The starting design is an 83-residue minibinder whose three helices lie against a DUF433 domain-containing protein from Chloroflexota. All structures and binding outcomes here are computed, and none comes from an assay.

Target sequence: MSAPAIAGYRYITSVPEISGGRPIIRGTRTPVKTIVGYYKMGLSVEEILEGLPHLTPAQVYEALSYYHDHQAEIERDIEESRVERLIERYGLEVTADGRIVAQEDRES

Starting binder: MSEKEKEQRAREIIAELLELIVEGFELAKGATKKEVMKILKAVMKRIEEGGKELKELGVSPPPLLDAALLEIIRAILEYKASQ

Computed backbone of the complex, before any changes:
């Protein structure tokens, strides 16, 4: 069944197999950082729930509460997902005209 | 397919999906909230399709859904800063 909630929270948990163990809504696969992303776009709770209809308002509000109490952690998780970091991680190149390409390794 | 060929193909797929995310970023500039959600939904669908191909190559998909969301947030923040 679902993993136990993180101490002090009713709806927030972590499971190694989901989001790399990052905080999720208990009983779902929805990461806290996903809810935070919608919030940063300026969506209301109602608009967030239209995009994530499996959640309740209580779950959304608690995810945002978790974020504000753990901002450094959540912001770090978001930063590691930047396109620039993924370009570096996978050895991709950006051409002069802005395209992202996978150059073939000379010793391939 | 050799291990090196699988790795190269996977890098090509990841590059294509990252370009799609960047295109979504450009489309999101000045877009309404409804338009942004529509763009994000389309990008996420393409990422899911690419993720299936990556799994067939034996590659764990990168966190491209998170990258897409972050780039669109950046578009909104940069547009506001330019006003």
């Amino acid at each position: 069944m679902s993993a136990p909630a993180i101490a002090g929270y009713r709806y927030i948990t972590s499971v190694p197999e989901i989001s790399g163990g990052r905080p999720i809504i208990r009983g779902t696969r929805t990461p806290v950082k996903t809810i935070v992303g919608y919030y940063k776009m300026g969506l209301s709770v109602e608009e967030i729930l239209e995009g994530l209809p499996h959640l309740t308002p209580a779950q959304v509000y608690e995810a945002l509460s978790y974020y504000h109490d753990h901002q450094a952690e959540i912001e770090r998780d978001i930063e590691e997902s930047r396109v620039e970091r993924l370009i570096e991680r996978y050895g991709l190149e950006v051409t002069a005209d802005g395209r992202i390409v996978a150059q073939e390794d000379r010793e391939s | 397919m050799s291990e090196k060929e699988k790795e190269q193909r996977a890098r090509e797929i990841i590059a294509e999906l990252l370009e799609l995310i960047v295109e979504g970023f450009e489309l999101a500039k000045g877009a309404t909230k409804k338009e942004v959600m529509k763009i994000l939904k389309a990008v996420m669908k393409r990422i899911e399709e690419g993720g299936k191909e990556l799994k067939e190559l034996g590659v764990s998909p990168p966190p491209l859904l998170d990258a897409a969301l972050l780039e669109i947030i950046r578009a909104i923040l940069e547009y506001k800063a330019s006003q």

Helix 1 of the binder runs along the target's V83, L86, Y90 and L92 and the stretch from R99 to E104. Helix 2 meets the target around Y38, L43 and E47. Helix 3 spans the target helix bearing K33, G37 and M41 and reaches across to I78 through Y90. Both chains have a lysine at position 33. Each trial is built on and compared with the incumbent, the best design so far.

Trial 1 makes the replacement A15I, and the predicted result is a large loss of binding. Binder A15, in helix 1, nestles against target L92, I100 and V101, whereas the isoleucine variant cannot be placed reliably. The site is hydrophobic but probably too tight for a larger, branched side chain.

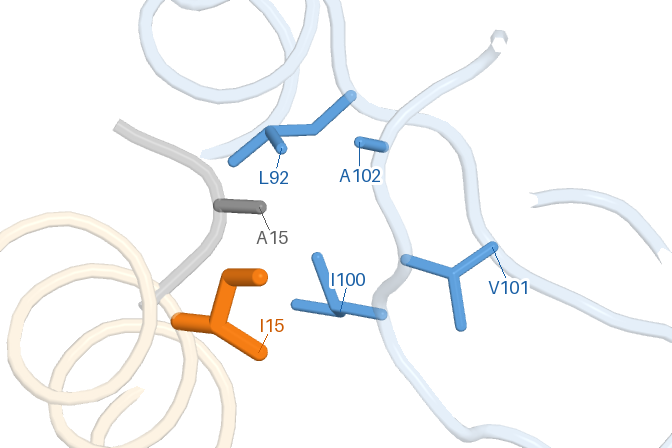
A15I beside target L92, I100, V101 and A102, with the old side chain gray, the new one orange and target residues blue. The close-ups each come from a single predicted structure, whose polar contacts are dashed; the text follows the consensus of the predictions, so the two can differ.

Given K33H in trial 2, binding is expected to be greatly diminished. The binder's lysine in helix 2 forms a salt bridge with target E47, lies against L43 and hydrogen-bonds to the G42 backbone. Histidine yields no dependable complex, perhaps because it is shorter and mostly uncharged.

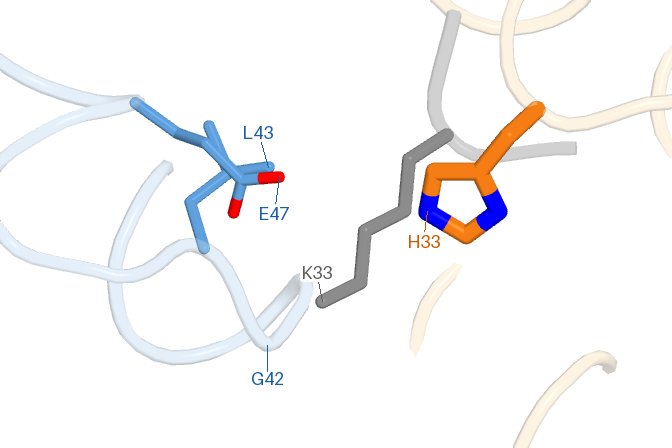
K33H overlaid on the earlier pose, near target G42, L43 and E47.

Swap in K33P for trial 3 and the design ends up a much weaker binder in the prediction, with no settled position on the target. Proline offers neither the charge to pair with target E47 nor a donor for the G42 backbone, and it may also distort helix 2.

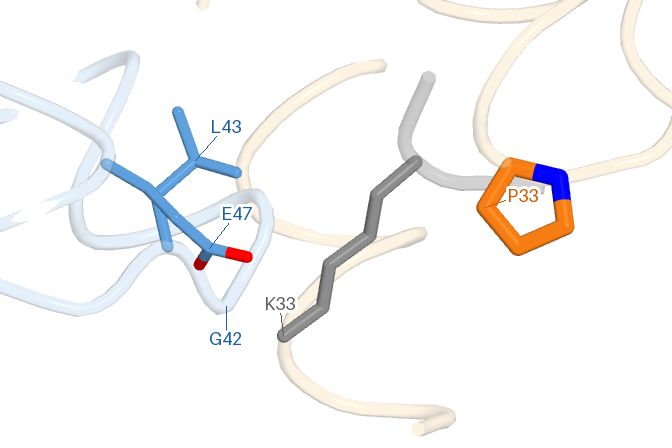
K33P overlaid on the earlier pose, near target G42, L43 and E47.

The computed call for K4R/E19Q/L70E/I73T, trial 4, is a large loss. In the incumbent, binder K4 has no lasting contact and E19 lies along target R99 and I100. On helix 3, L70 rests against target I78, S81 and R82, and I73 against G37 and K40. Making both helix 3 residues polar could explain why the variant docks unconvincingly, but the replacements cannot be judged separately.

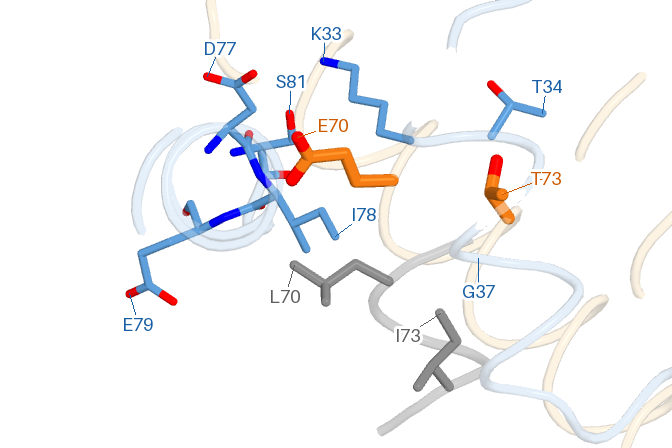
L70E and I73T overlaid on the earlier pose, with target K33, G37, I78 and S81.

With A15W/L18S/E19R/I73N in trial 5, expected binding falls sharply, and no reliable arrangement emerges. Tryptophan may crowd the space around binder A15, while serine gives up the leucine that meets target V83 and L86. Arginine brings a positive charge toward target R99, and asparagine puts a polar group by target G37. Any of these could contribute, and the start remains the incumbent.

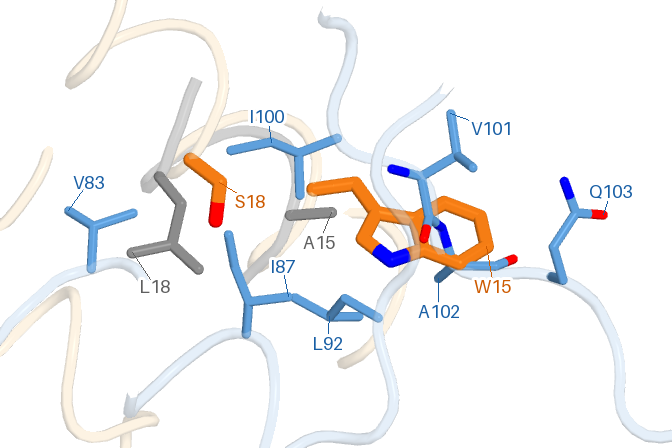
A15W and L18S overlaid on the earlier pose, with target V83, I87, L92 and I100.

Trial 6 swaps in P62E and gives a far stronger predicted binder. The proline in helix 3 touches target Y90, whereas the glutamate forms a salt bridge with target R29. Elsewhere, binder R11, I21 and V36 pick up target L92, V83 and M41 respectively, while L70 loses target R82. The new charge pair is a likely source of the gain, and removing proline may also let the helix seat differently. P62E is carried forward.

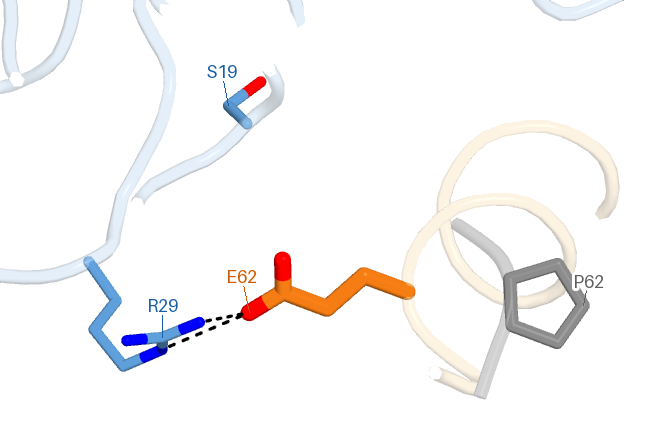
P62E with target S19 and R29, the old binder overlaid on the new pose.

For trial 7, E12R/E19D/I21V/M37R, the modelled verdict is a loss. Binder R12 and D19 form new salt bridges with target E104 and R99. However, V21 only grazes target V83, and R37 trades methionine's packing against target Y38 and M41 for marginal contact around E47. Binder Q8 also loses its hydrogen bond to target A102. The added charge pairs seem not to repay the contacts given up.

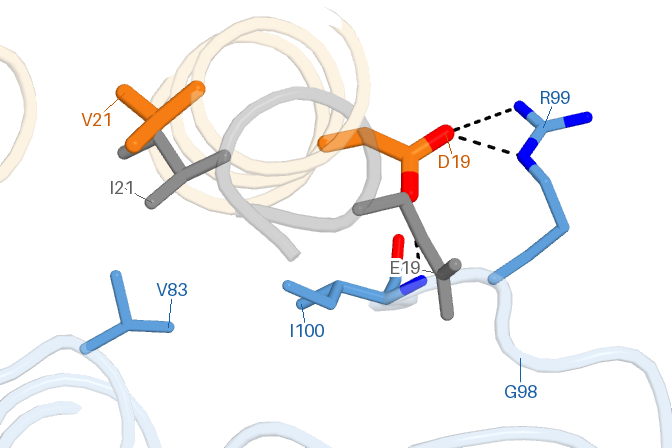
E19D and I21V with target V83, G98, R99 and I100.

Given D66T in trial 8, the model expects much poorer binding. Binder D66, on helix 3, lies against target K33 and forms a salt bridge with it, and the threonine variant has no trustworthy placement. Loss of the negative charge is the simplest explanation, although a beta-branched residue also suits a helix poorly.

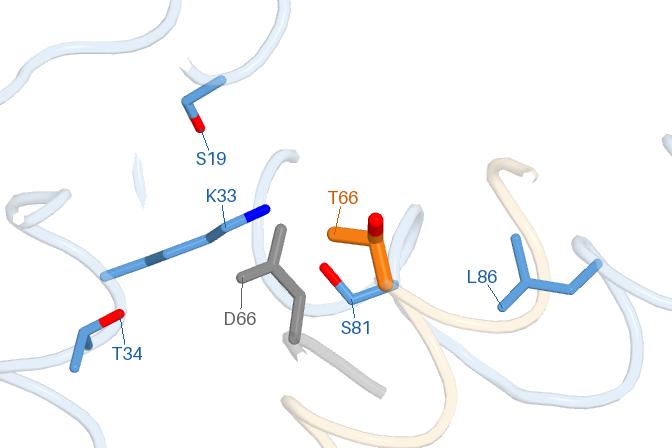
D66T overlaid on the earlier pose, with target S19, K33 and T34.

Put in L18Y/I21Y/E62N/E71Q for trial 9 and the binder comes out far weaker in the calculation, its position uncertain. The incumbent's L18 fits among target V83, L86, I87 and I100, with binder I21 and E71 also on V83. The tyrosines may overfill this patch, and asparagine cannot keep the salt bridge to target R29. The trial does not separate these effects.

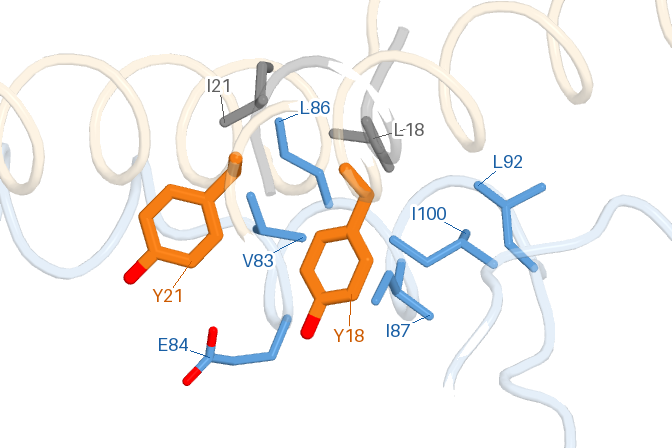
L18Y and I21Y overlaid on the earlier pose, with target V83, L86, I87 and I100.

The prediction for L18M/L64W/D66E/L69W in trial 10 is a large loss, without a credible complex. Methionine keeps position 18 hydrophobic, and glutamate keeps the charge facing target K33. The tryptophans are bigger departures, replacing binder L64, which skims target L86, and L69, which sits against target T34 and Y38. Excess bulk is a plausible but unproven cause.

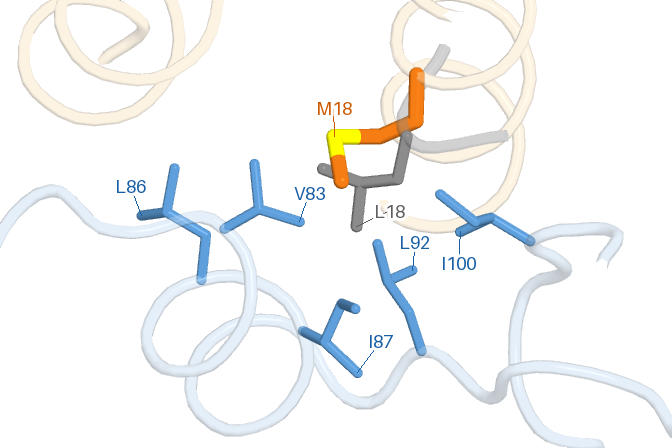
L18M among target V83, L86, I87, L92 and I100.

With Q8N in trial 11, expected binding is essentially unaltered. Binder Q8, in helix 1, hydrogen-bonds to the target's A102 backbone and touches E104. The shorter asparagine keeps no regular contact, and binder R11 loses its bond to the target's Q103 backbone. These peripheral interactions appear to count for little. The incumbent keeps Q8.

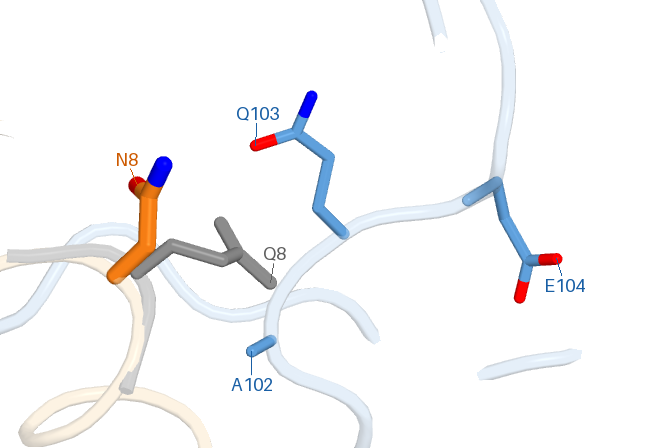
Q8N beside target A102, Q103 and E104.

Swapping in K33Y for trial 12 leaves a weaker predicted binder. Tyrosine lies against target L43 and E47 but cannot reproduce the lysine's salt bridge. Further away, binder I21 loses target V83, and E71 loses its packing with target R82 and its bond to the V83 backbone. The ring may preserve some useful packing without fully standing in for lysine's charged tip.

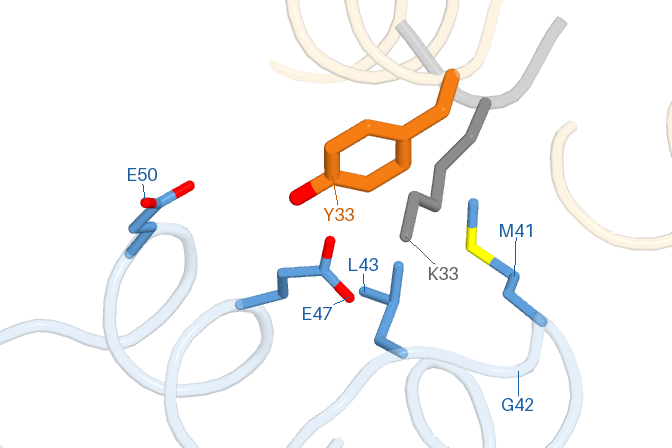
K33Y with target M41, G42, L43, E47 and E50.

Trial 13, R11F/L40K/P63W/E71D, is computed as a large loss and gives no well-defined complex. Binder R11 hydrogen-bonds to the target backbone at Y90, G91 and Q103, which a phenylalanine side chain cannot do. The other replacements put a charge near target Y38, add bulk at target L86 and shorten the side chain reaching target V83. Their individual costs are unknown.

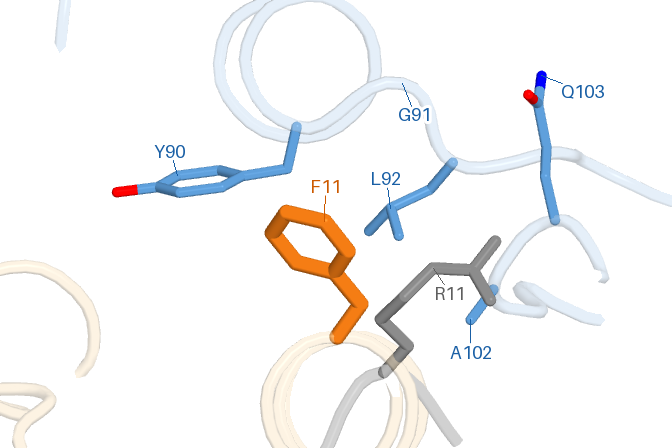
R11F with target Y90, G91, L92, A102 and Q103.

Given S60L in trial 14, predicted binding is diminished. Binder S60 sits in a loop and only brushes target Y90, and leucine finds no consistent partner. The contacts do not explain the loss, though serine may suit the loop's shape better.

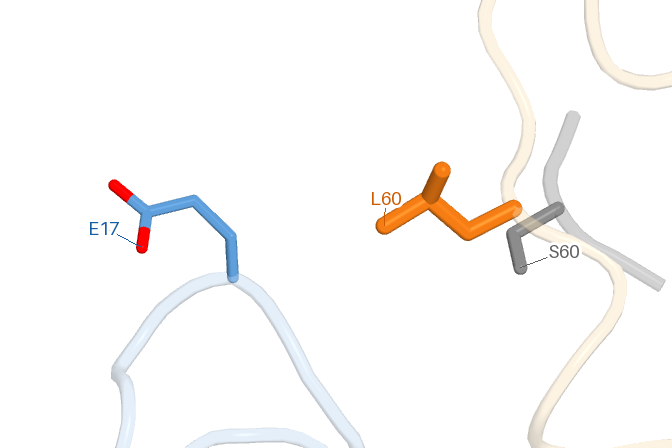
S60L with target E17.

Bring in A15T/L18Y/L69A/E71D for trial 15 and the modelled binder is far weaker, with no clear docking position. Threonine and tyrosine enlarge the helix 1 residues facing target L92, I100 and V83. Alanine and aspartate shrink the helix 3 residues that reach target Y38 and V83. Crowding on one helix and lost contact on the other could both contribute.

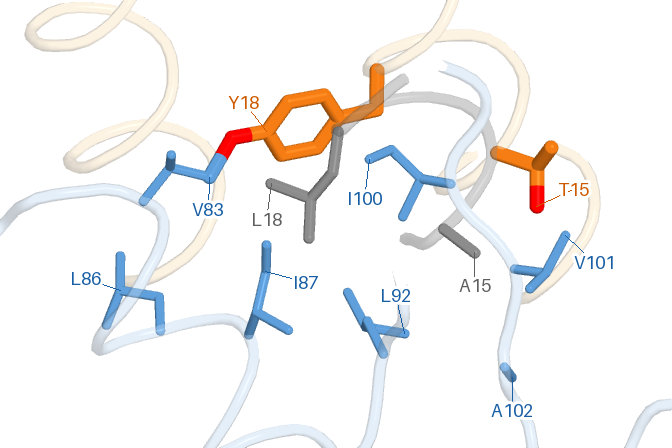
L18Y and A15T with target V83, L86, I87, L92 and I100.

The computed call for L40I in trial 16 is a large gain. Leucine and isoleucine alike make only glancing contact with target Y38 from helix 2. Nearby, binder K33 gains target M41 and I73 gains target Y38, while binder M37 and I76 lose M41 and P63 loses target L86. A shift in helix packing is possible, but these contacts do not account for so large an effect. L40I joins P62E in the incumbent.

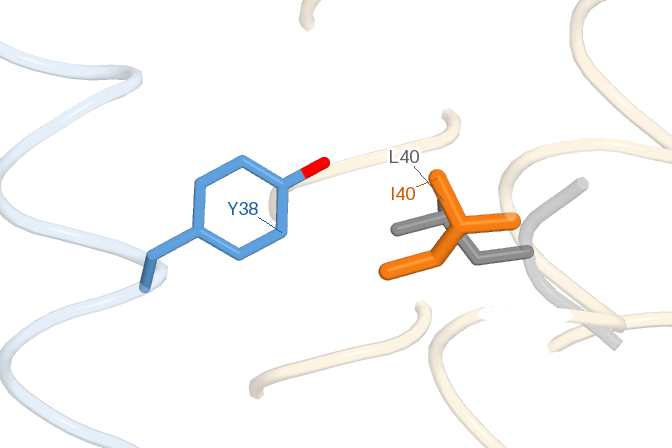
L40I beside target Y38.

Given E19Q/D66E/L69V/I76Y in trial 17, the model expects improved binding. Binder E66 keeps the salt bridge to target K33 and reaches further, touching P31 and hydrogen-bonding to S19. Y76 rests against target M41, where the incumbent's isoleucine has no stable contact. Q19 retains the bond to the target's I100 backbone, and V69 stays on target Y38 but leaves T34. Binder E62 also gains a bond to the target's S19 backbone. The longer reach at positions 66 and 76 may help, but no replacement is isolated. E19Q and D66E also appear in the losing trials 4 and 10, which shows why a group's result is no verdict on each member. All four replacements are kept.

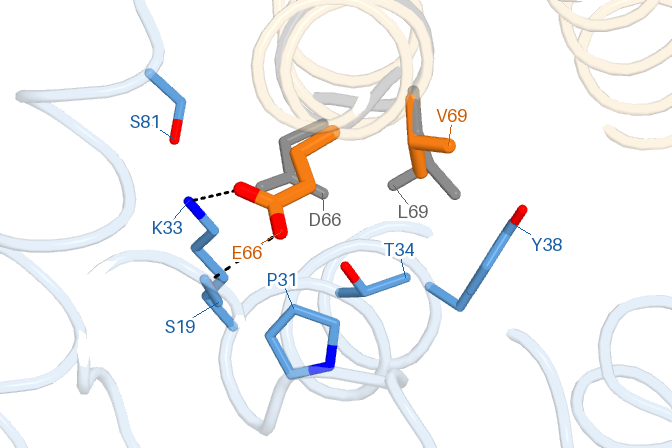
D66E and L69V with target S19, P31, K33, T34 and Y38.

The best design overall is the start with E19Q/L40I/P62E/D66E/L69V/I76Y. It is predicted to bind far better than the start, and its interface is modelled with confidence.

Final binder: MSEKEKEQRAREIIAELLQLIVEGFELAKGATKKEVMKIIKAVMKRIEEGGKELKELGVSPEPLLEAAVLEIIRAYLEYKASQ

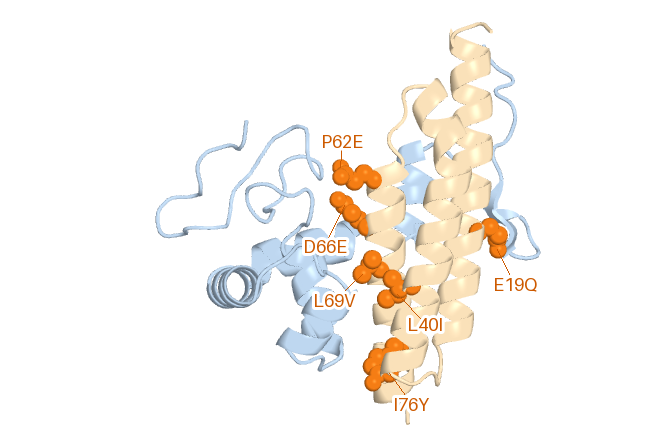
The whole final complex, with the target pale blue, the binder pale orange and side chains that differ from the start as orange spheres.

The predictions favor a binder that combines close hydrophobic packing with acidic side chains facing the target's R29 and K33. On helix 3, that means glutamate at 62 and an acid at 66, both supported by single replacements. The best design also sets nonpolar V69, L70 and I73 against the target surface around Y38 and I78, E71 at the target's V83 backbone, and Y76 on target M41, although these positions are varied only in groups.

On helix 1, the predictions favor a small residue at 15, where alanine fits against target L92 and I100. Grouped trials also suggest keeping arginine at 11 for its bonds to the target backbone, and medium aliphatic residues at 18 and 21 for the patch around target V83. Position 8 tolerates asparagine. On helix 2, isoleucine is preferred to leucine at 40. Lysine does best among the residues tried at binder position 33, even though in the final model it holds the target's G42 backbone, M41 and L43 without the E47 salt bridge.

The changes to avoid, by these predictions, are extra bulk at binder position 15, loss of either acid at 62 or 66, and leucine at loop position 60. With less certainty, the same goes for large aromatics at 18, 21 or 69 and for polar replacements at 37, 70 or 73.